The binder covers a patch of strands and loops on the surface of its target, a bacterial Xcc1710-like domain-containing protein. It is a helical minibinder of 67 residues.

Target sequence: MALIDRYSFGSVTIGGRSYASDLIIYPDKIQEEWWRKEGHRLQTEDIPDVLADPPEILVIGQGDPGRMQIDPRVTEALKQLNVRVLAAPTKKACEEFNRLVEQGKKVIAALHLTC

Starting binder sequence: SREQMRAAARMVLDHYRGMIARNEEITKEDQEQFEDNMHPYRHLPEGKALKRLYAEIIAHRRRMLAQ

Folding the sequences together gives this model.
Amino acid sequence: MALIDRYSFGSVTIGGRSYASDLIIYPDKIQEEWWRKEGHRLQTEDIPDVLADPPEILVIGQGDPGRMQIDPRVTEALKQLNVRVLAAPTKKACEEFNRLVEQGKKVIAALHLTC
Amino acid sequence: SREQMRAAARMVLDHYRGMIARNEEITKEDQEQFEDNMHPYRHLPEGKALKRLYAEIIAHRRRMLAQ
């Protein structure tokens, strides 16, 4: 599972490759061009694969400076699946993702890259 | 979609133009990530503006380092 090499506004480098769209990092793949139904709000409809095969921890990057909202229905669905949620501005979320991966946790990161 | 990519490029342009205008620090890591980020947009109308902004970012960092 690749670590996040660096992040700045609008882009992230993972395993030596740069990405310019919002994305979800799964243990075995990266979903590029992860668009949400509402651009600044995360809803259950935006993360069907996470809900279908839940991780131990979902890291949510809320953008820079961190304005993406998380619908309470997302939080409730993840609680029912025993998924720990770690939400933060995306720079911090990237740091937490790397820390958790290095600890051997089953982690997914859903990253919003802009404002 | 192409529309979403163009909107993302404009956000990146606005973000860094704002930092330069406010004389804020742009780190070497930010510059390197910006360079990586230019490639996906190269065929969009925003591509030329990003290329020019990259040169402005380099000049901005050089000015900041000279102080």

All structures and binding changes here come from computation, with nothing measured in the lab. Each mutant is made from, and compared with, the working design, meaning the best one so far. At first that is the starting binder, which the model cannot place on the target with confidence.

The first mutant has tyrosine in place of Asp36, on the binder's second helix, and its predicted effect on binding is neutral. Trading a small acid for an aromatic ring leaves the binding mode just as uncertain, so there are no reliable contacts to compare. The swap is not kept.

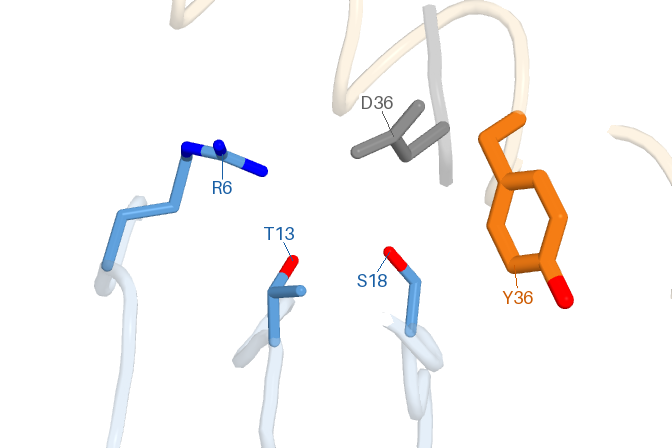
Tyrosine in place of binder Asp36 near target Arg6, Thr13 and Ser18, with the old side chain in gray, the new one in orange and the target's residues in blue. These views use one predicted model apiece and draw its polar contacts as dashes; the text counts only contacts that most of the models share.

From what the model says, threonine in place of Gln4, on the first helix, together with histidine in place of Asp36 likely diminishes binding. Neither design settles into a dependable position, so contacts cannot explain the drop or assign it to either swap. Both are discarded.

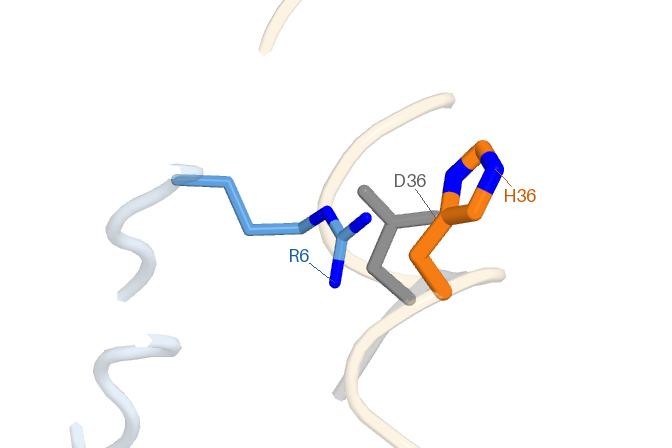
Histidine in place of binder Asp36 near target Arg6, with the old binder laid onto the new pose.

Assuming the binder acquires arginine in place of Gln4 and tyrosine in place of Pro40, on the second helix, the complex is predicted to be more stable. A defined binding mode now appears. Arg4 lies against target Trp35 and hydrogen-bonds to the backbone of target Arg36 and Lys37. Tyr40 rests on target Ala20 and hydrogen-bonds to target Glu33, offering a ring and a hydroxyl that proline lacks. Each helix plausibly gains an anchor, though this mutant cannot divide the credit. It becomes the working design.

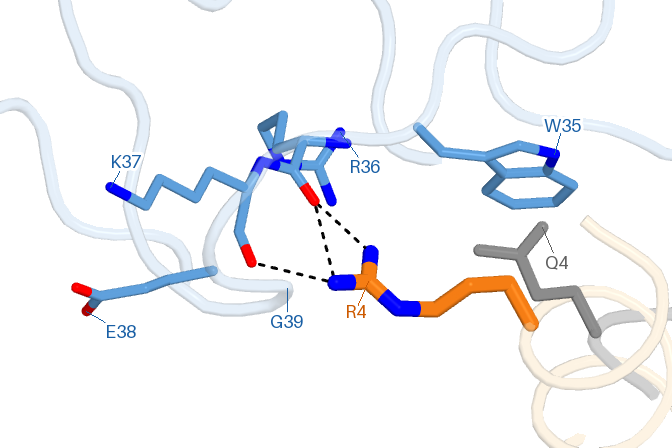
Arginine in place of binder Gln4, beside target Trp35, Arg36, Lys37, Glu38 and Gly39.

Taken on its own, tyrosine in place of Met11, on the first helix, appears in the model to disfavor binding strongly. Methionine fits against target Phe9, Thr114 and Cys115, whereas with tyrosine the binder can no longer be placed reliably. The site probably accommodates a slender, flexible side chain more easily than a broad, rigid ring. Met11 stays.

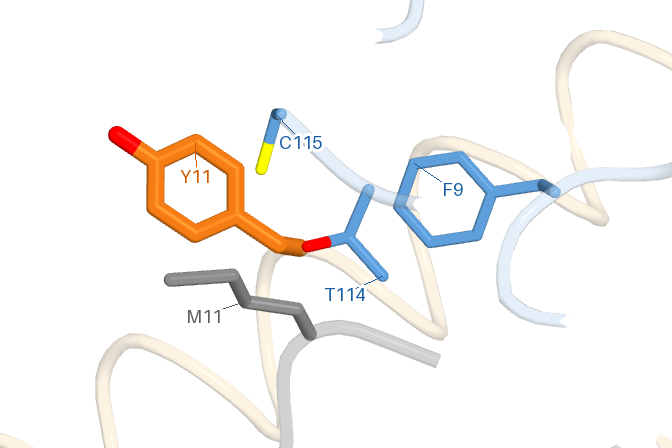
Tyrosine in place of binder Met11, beside target Phe9, Thr114 and Cys115.

For phenylalanine in place of Arg4, the predicted effect is highly unfavorable for binding. Arginine both touches target Trp35 and donates hydrogen bonds to the loop backbone just beyond it. Phenylalanine could in principle stack on a tryptophan, but it has no donor, and the binding mode becomes uncertain again. This suggests that the loop needs a flexible, polar partner, and Arg4 is retained.

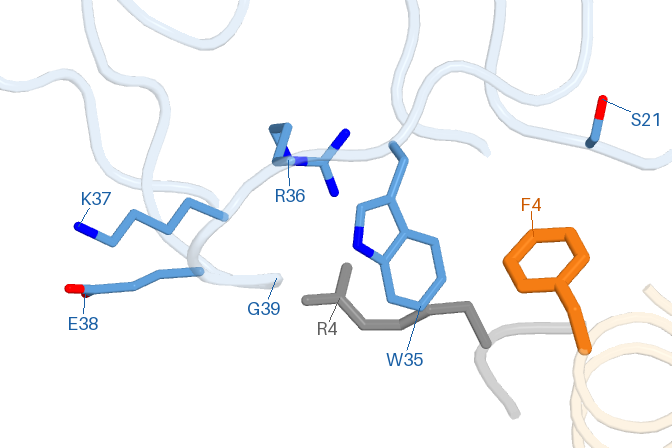
Phenylalanine in place of binder Arg4, with target Ser21 and the stretch from Trp35 to Gly39.

By the model's account, glycine in place of Gln33, on the second helix, likely enhances binding by a wide margin. Glutamine sits against target Arg6, Ser8 and Ser11, hydrogen-bonding to Ser8, Thr13 and the backbone of Ser11. Glycine only grazes this strand surface, but its neighbors gain. Binder Asp36 forms a salt bridge with target Arg6 and a hydrogen bond to target Ser11, and binder Asn37 settles against target Gly10. Glutamine, despite its own bonds, may hold the helix in a less favorable position. This mutant is the new working design.

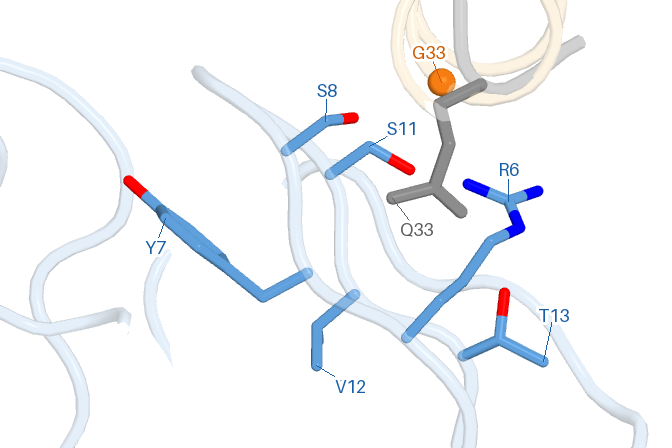
Glycine in place of binder Gln33, facing target Arg6, Tyr7, Ser8, Ser11, Val12 and Thr13.

If the binder acquires tyrosine in place of His15, on the first helix, the complex is expected to be about as stable as before. Either ring leans on target Phe9, and the tyrosine hydroxyl finds no steady partner. The two seem to do the same job, so His15 remains.

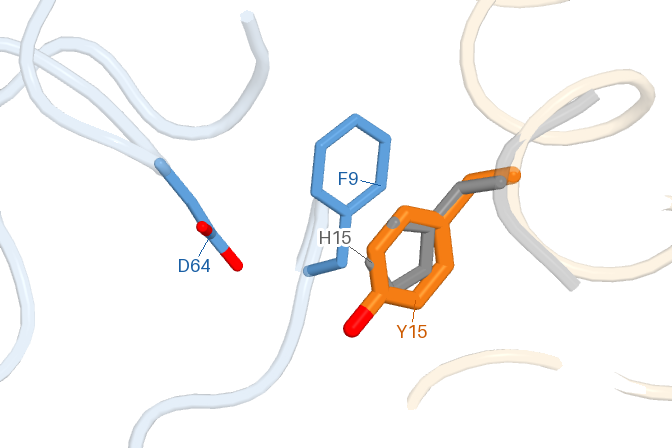
Tyrosine in place of binder His15, near target Phe9 and Asp64.

Taken as a pair, methionine in place of Gly33 and histidine in place of Asp36 appear binding-neutral in the prediction. Methionine spreads over target Arg6, Tyr7, Ser8, Ser11 and Val12. Histidine gives up the aspartate's salt bridge to target Arg6 and its hydrogen bonds to the Ser11 and Ser18 side chains, instead bonding to the Ser18 backbone and touching Ser18 and Tyr19. Binder Tyr16 and Asp30 pick up hydrogen bonds to target Ser8, while binder Asn37 loses its packing on target Gly10. Gains and losses may cancel. The pair is not adopted, but it shows that position 33 can hold a long side chain in this combination.

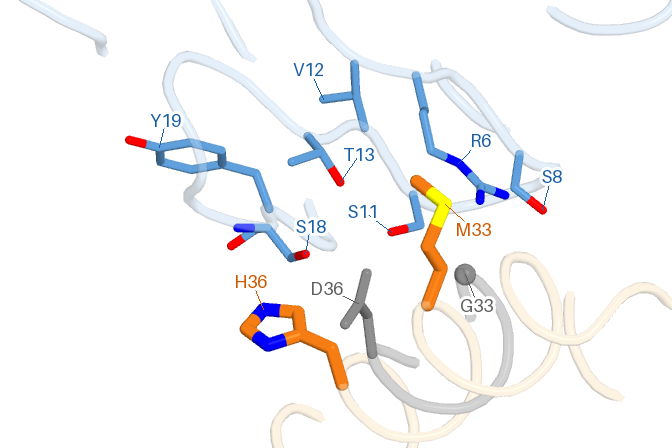
Methionine in place of binder Gly33 and histidine in place of Asp36, with target Arg6, Ser8, Ser11, Val12, Thr13, Ser18 and Tyr19.

With serine in place of Tyr16, on the first helix, the computed effect on binding is neutral. Tyrosine only brushes target Ser8 and Phe9, and the shorter serine makes no lasting contact. The ring seems to add little at this edge of the interface. The working design is unchanged.

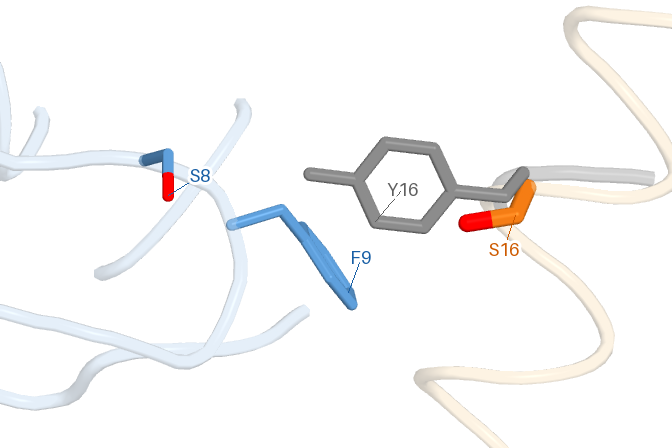
Serine in place of binder Tyr16, near target Ser8 and Phe9.

According to the model, histidine in place of Val12, on the first helix, together with leucine in place of Asn37, on the second, likely diminishes binding sharply. Histidine still touches target Phe9, as valine does. Leucine cannot reproduce the asparagine's hydrogen bond to the backbone of target Gly10 and shifts onto target Ser11. Although binder Glu32 gains packing against target Arg6, binder Arg4 loses its backbone bonds to target Arg36 and Lys37, and binder Asp36 loses its bond to target Ser11. Such scattered changes suggest that the whole binder sits differently, and either swap could be responsible. Neither is kept.

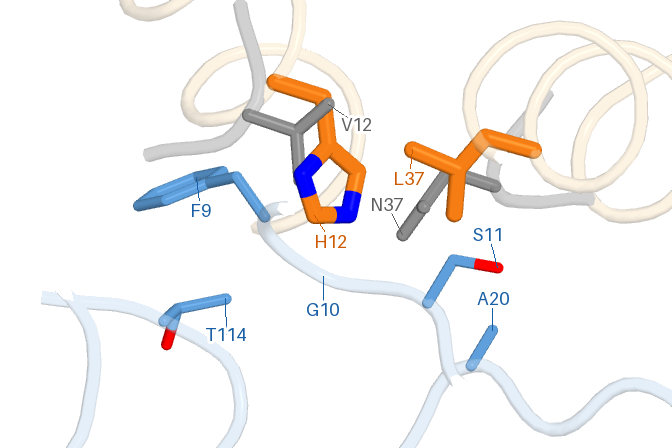
Histidine in place of binder Val12 and leucine in place of Asn37, with target Phe9, Gly10, Ser11, Ala20 and Thr114.

Given aspartate in place of Glu29 and leucine in place of Glu32, both on the second helix, the modelled complex is about as stable as before. The shorter acid at 29 still meets target Arg6. Leucine at 32 forfeits a salt bridge to that arginine and hardly reaches it. The bridge may be dispensable because binder Asp36 already pairs with the same charge. Both glutamates stay.

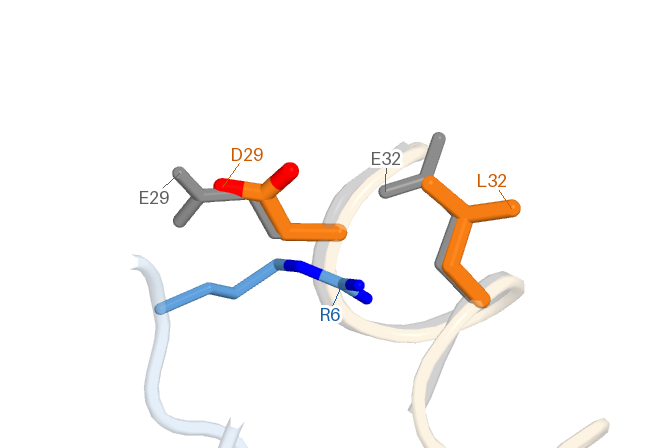
Aspartate in place of binder Glu29 and leucine in place of Glu32, beside target Arg6.

On its own, aspartate in place of Glu32 looks binding-neutral in the model. It keeps the negative charge but is a carbon shorter, and the salt bridge to target Arg6 gives way to no persistent contact. This supports the inference that the bridge contributes little. The swap is not carried forward.

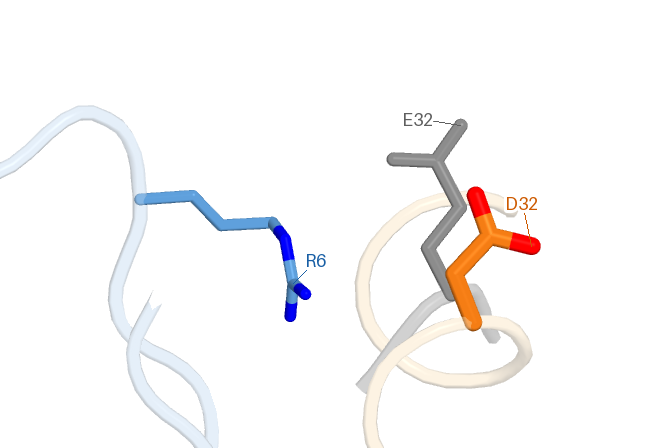
Aspartate in place of binder Glu32, near target Arg6.

For glutamine in place of Arg4, the predicted effect is neutral for binding. Glutamine keeps the contact with target Trp35 and the hydrogen bond to the backbone of target Arg36, losing only the bond to Lys37. Set beside the phenylalanine mutant, this suggests that a flexible donor matters more here than a positive charge. It also hints that Tyr40 supplies much of the earlier joint gain, although the background has changed since. Arg4 is retained.

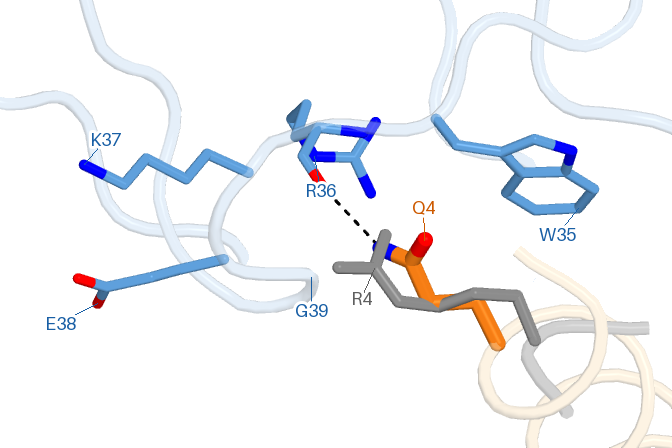
Glutamine in place of binder Arg4, beside target Trp35, Arg36, Lys37, Glu38 and Gly39.

From what the model says, glutamate in place of Met11 likely enhances binding. Glutamate preserves methionine's packing against target Phe9, Thr114 and Cys115, and adds hydrogen bonds to target His40, Thr114 and the backbone of Cys115. Binder Ala8 also comes to rest on target Trp35. Unlike tyrosine, glutamate is slim and flexible, and its carboxylate seems to satisfy polar groups that methionine leaves unused. This mutant becomes the working design.

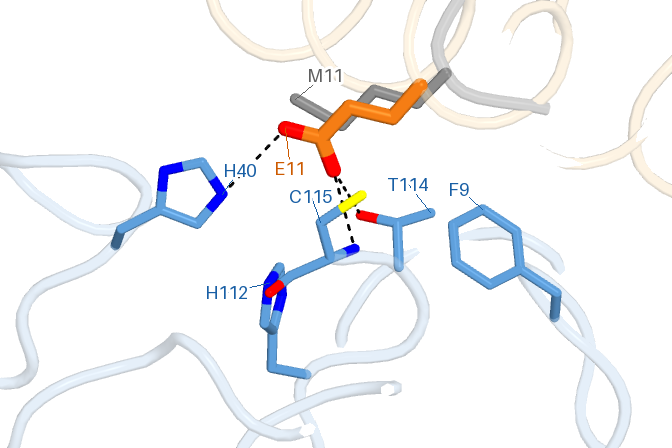
Glutamate in place of binder Met11, with target Phe9, His40, His112, Thr114 and Cys115.

Assuming the binder now acquires tyrosine in place of His15, with Glu11 a helical turn away, the complex is predicted to be about as stable as before. Both rings again lie against target Phe9, so the new neighbor does not seem to alter what this position needs. Histidine stays.

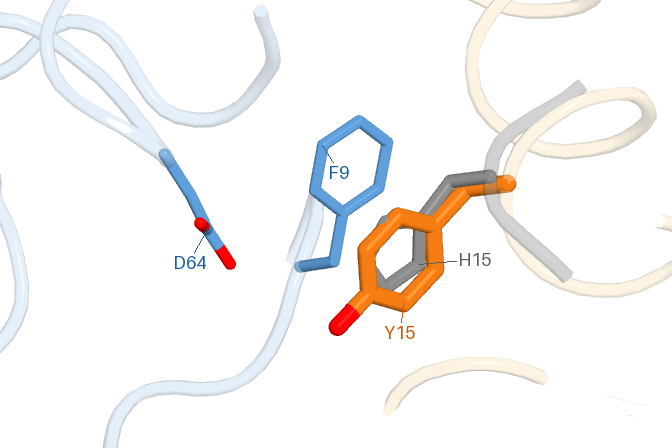
Tyrosine in place of His15 in the Glu11 binder, near target Phe9 and Asp64.

Taken alone, leucine in place of Tyr40 appears in the prediction to disfavor binding heavily. Tyrosine spans target Ala20, Ser21 and Glu33 and hydrogen-bonds to that glutamate, while leucine reaches only Ala20. The first helix suffers too, as binder Arg4 loses its backbone bonds to target Arg36 and Lys37 and binder Met5 comes away from target Trp35. Tyr40 probably helps seat the whole binder, though the roles of its ring and hydroxyl are not separated here. It is kept.

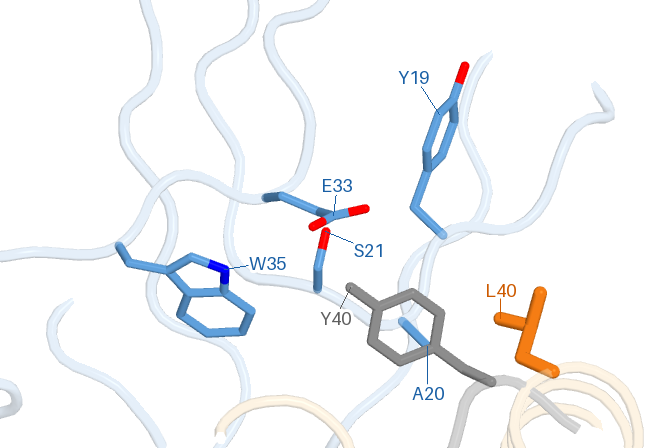
Leucine in place of binder Tyr40, with target Tyr19, Ala20, Ser21, Glu33 and Trp35.

With threonine in place of Ala8, on the first helix, the expected effect on binding is neutral. Alanine sits against target Trp35, whereas the branched threonine only skims Trp35 and Thr114. Binder Glu11 loses its hydrogen bond to target His40, and binder Tyr41 gains one to the backbone of target Ala20, which may compensate. The working design keeps alanine.

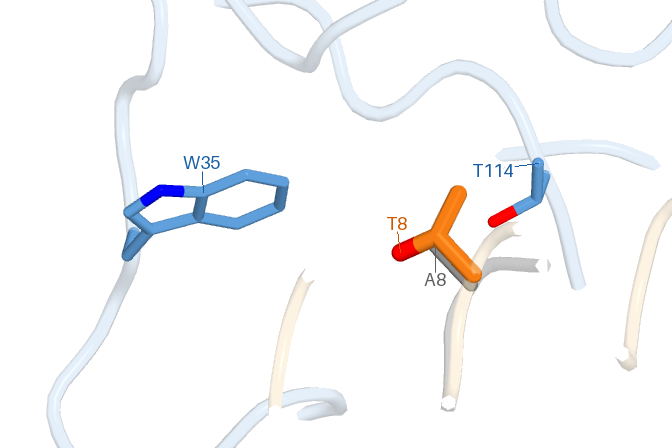
Threonine in place of binder Ala8, near target Trp35 and Thr114.

As the model sees it, lysine in place of His39, on the second helix, likely has no appreciable effect on binding. Neither side chain stays in touch with the target, so the added charge has no evident partner. The swap is left out.

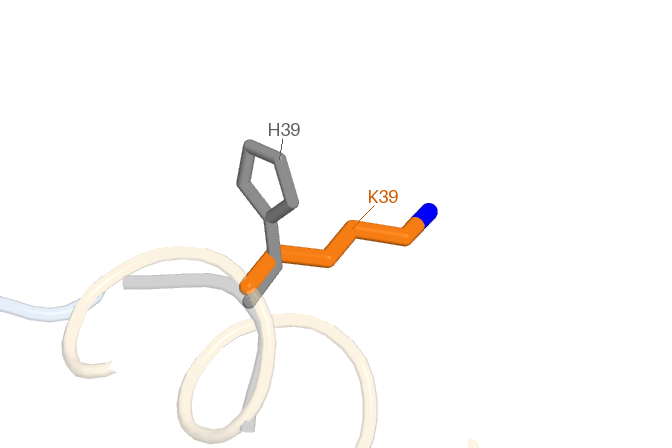
Lysine in place of binder His39, with no target residue close enough to be drawn.

The best design overall has arginine in place of Gln4, glutamate in place of Met11, glycine in place of Gln33 and tyrosine in place of Pro40. Its interface is modelled with confidence, and its predicted binding is far better than that of the starting binder.

Final binder sequence: SRERMRAAAREVLDHYRGMIARNEEITKEDQEGFEDNMHYYRHLPEGKALKRLYAEIIAHRRRMLAQ

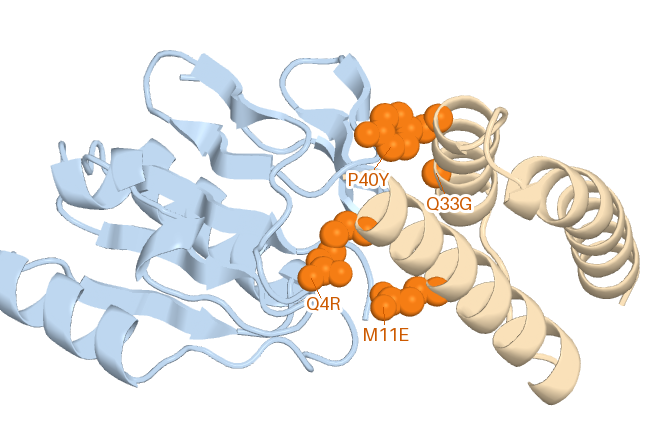
The whole final complex, with the target in pale blue, the binder in pale orange and the side chains that differ from the start as orange spheres.

Against this target, the predictions favor anchors on both helices. On the first, position 4 needs a flexible donor such as arginine or glutamine to lie along target Trp35 and reach the neighboring backbone, with binder Met5 and Ala8 also covering that tryptophan. Position 11 does best with glutamate, which fits beside target Phe9 and bonds to target His40, Thr114 and Cys115. Binder Val12 and a ring at 15 complete the cover of Phe9.

On the second helix, the predictions favor tyrosine at 40, reaching across target Ala20 and Ser21 to Glu33. They also favor glycine at 33, with binder Asp36 engaging target Arg6, Ser11 and Ser18 and binder Asn37 bonding to the backbone of target Gly10, though methionine at 33 with histidine at 36 does about as well. Positions 16, 29, 32 and 39 tolerate the swaps tried. The choices predicted to cost binding in this interface are phenylalanine at 4, tyrosine at 11, glutamine at 33, leucine at 40, and histidine at 12 combined with leucine at 37.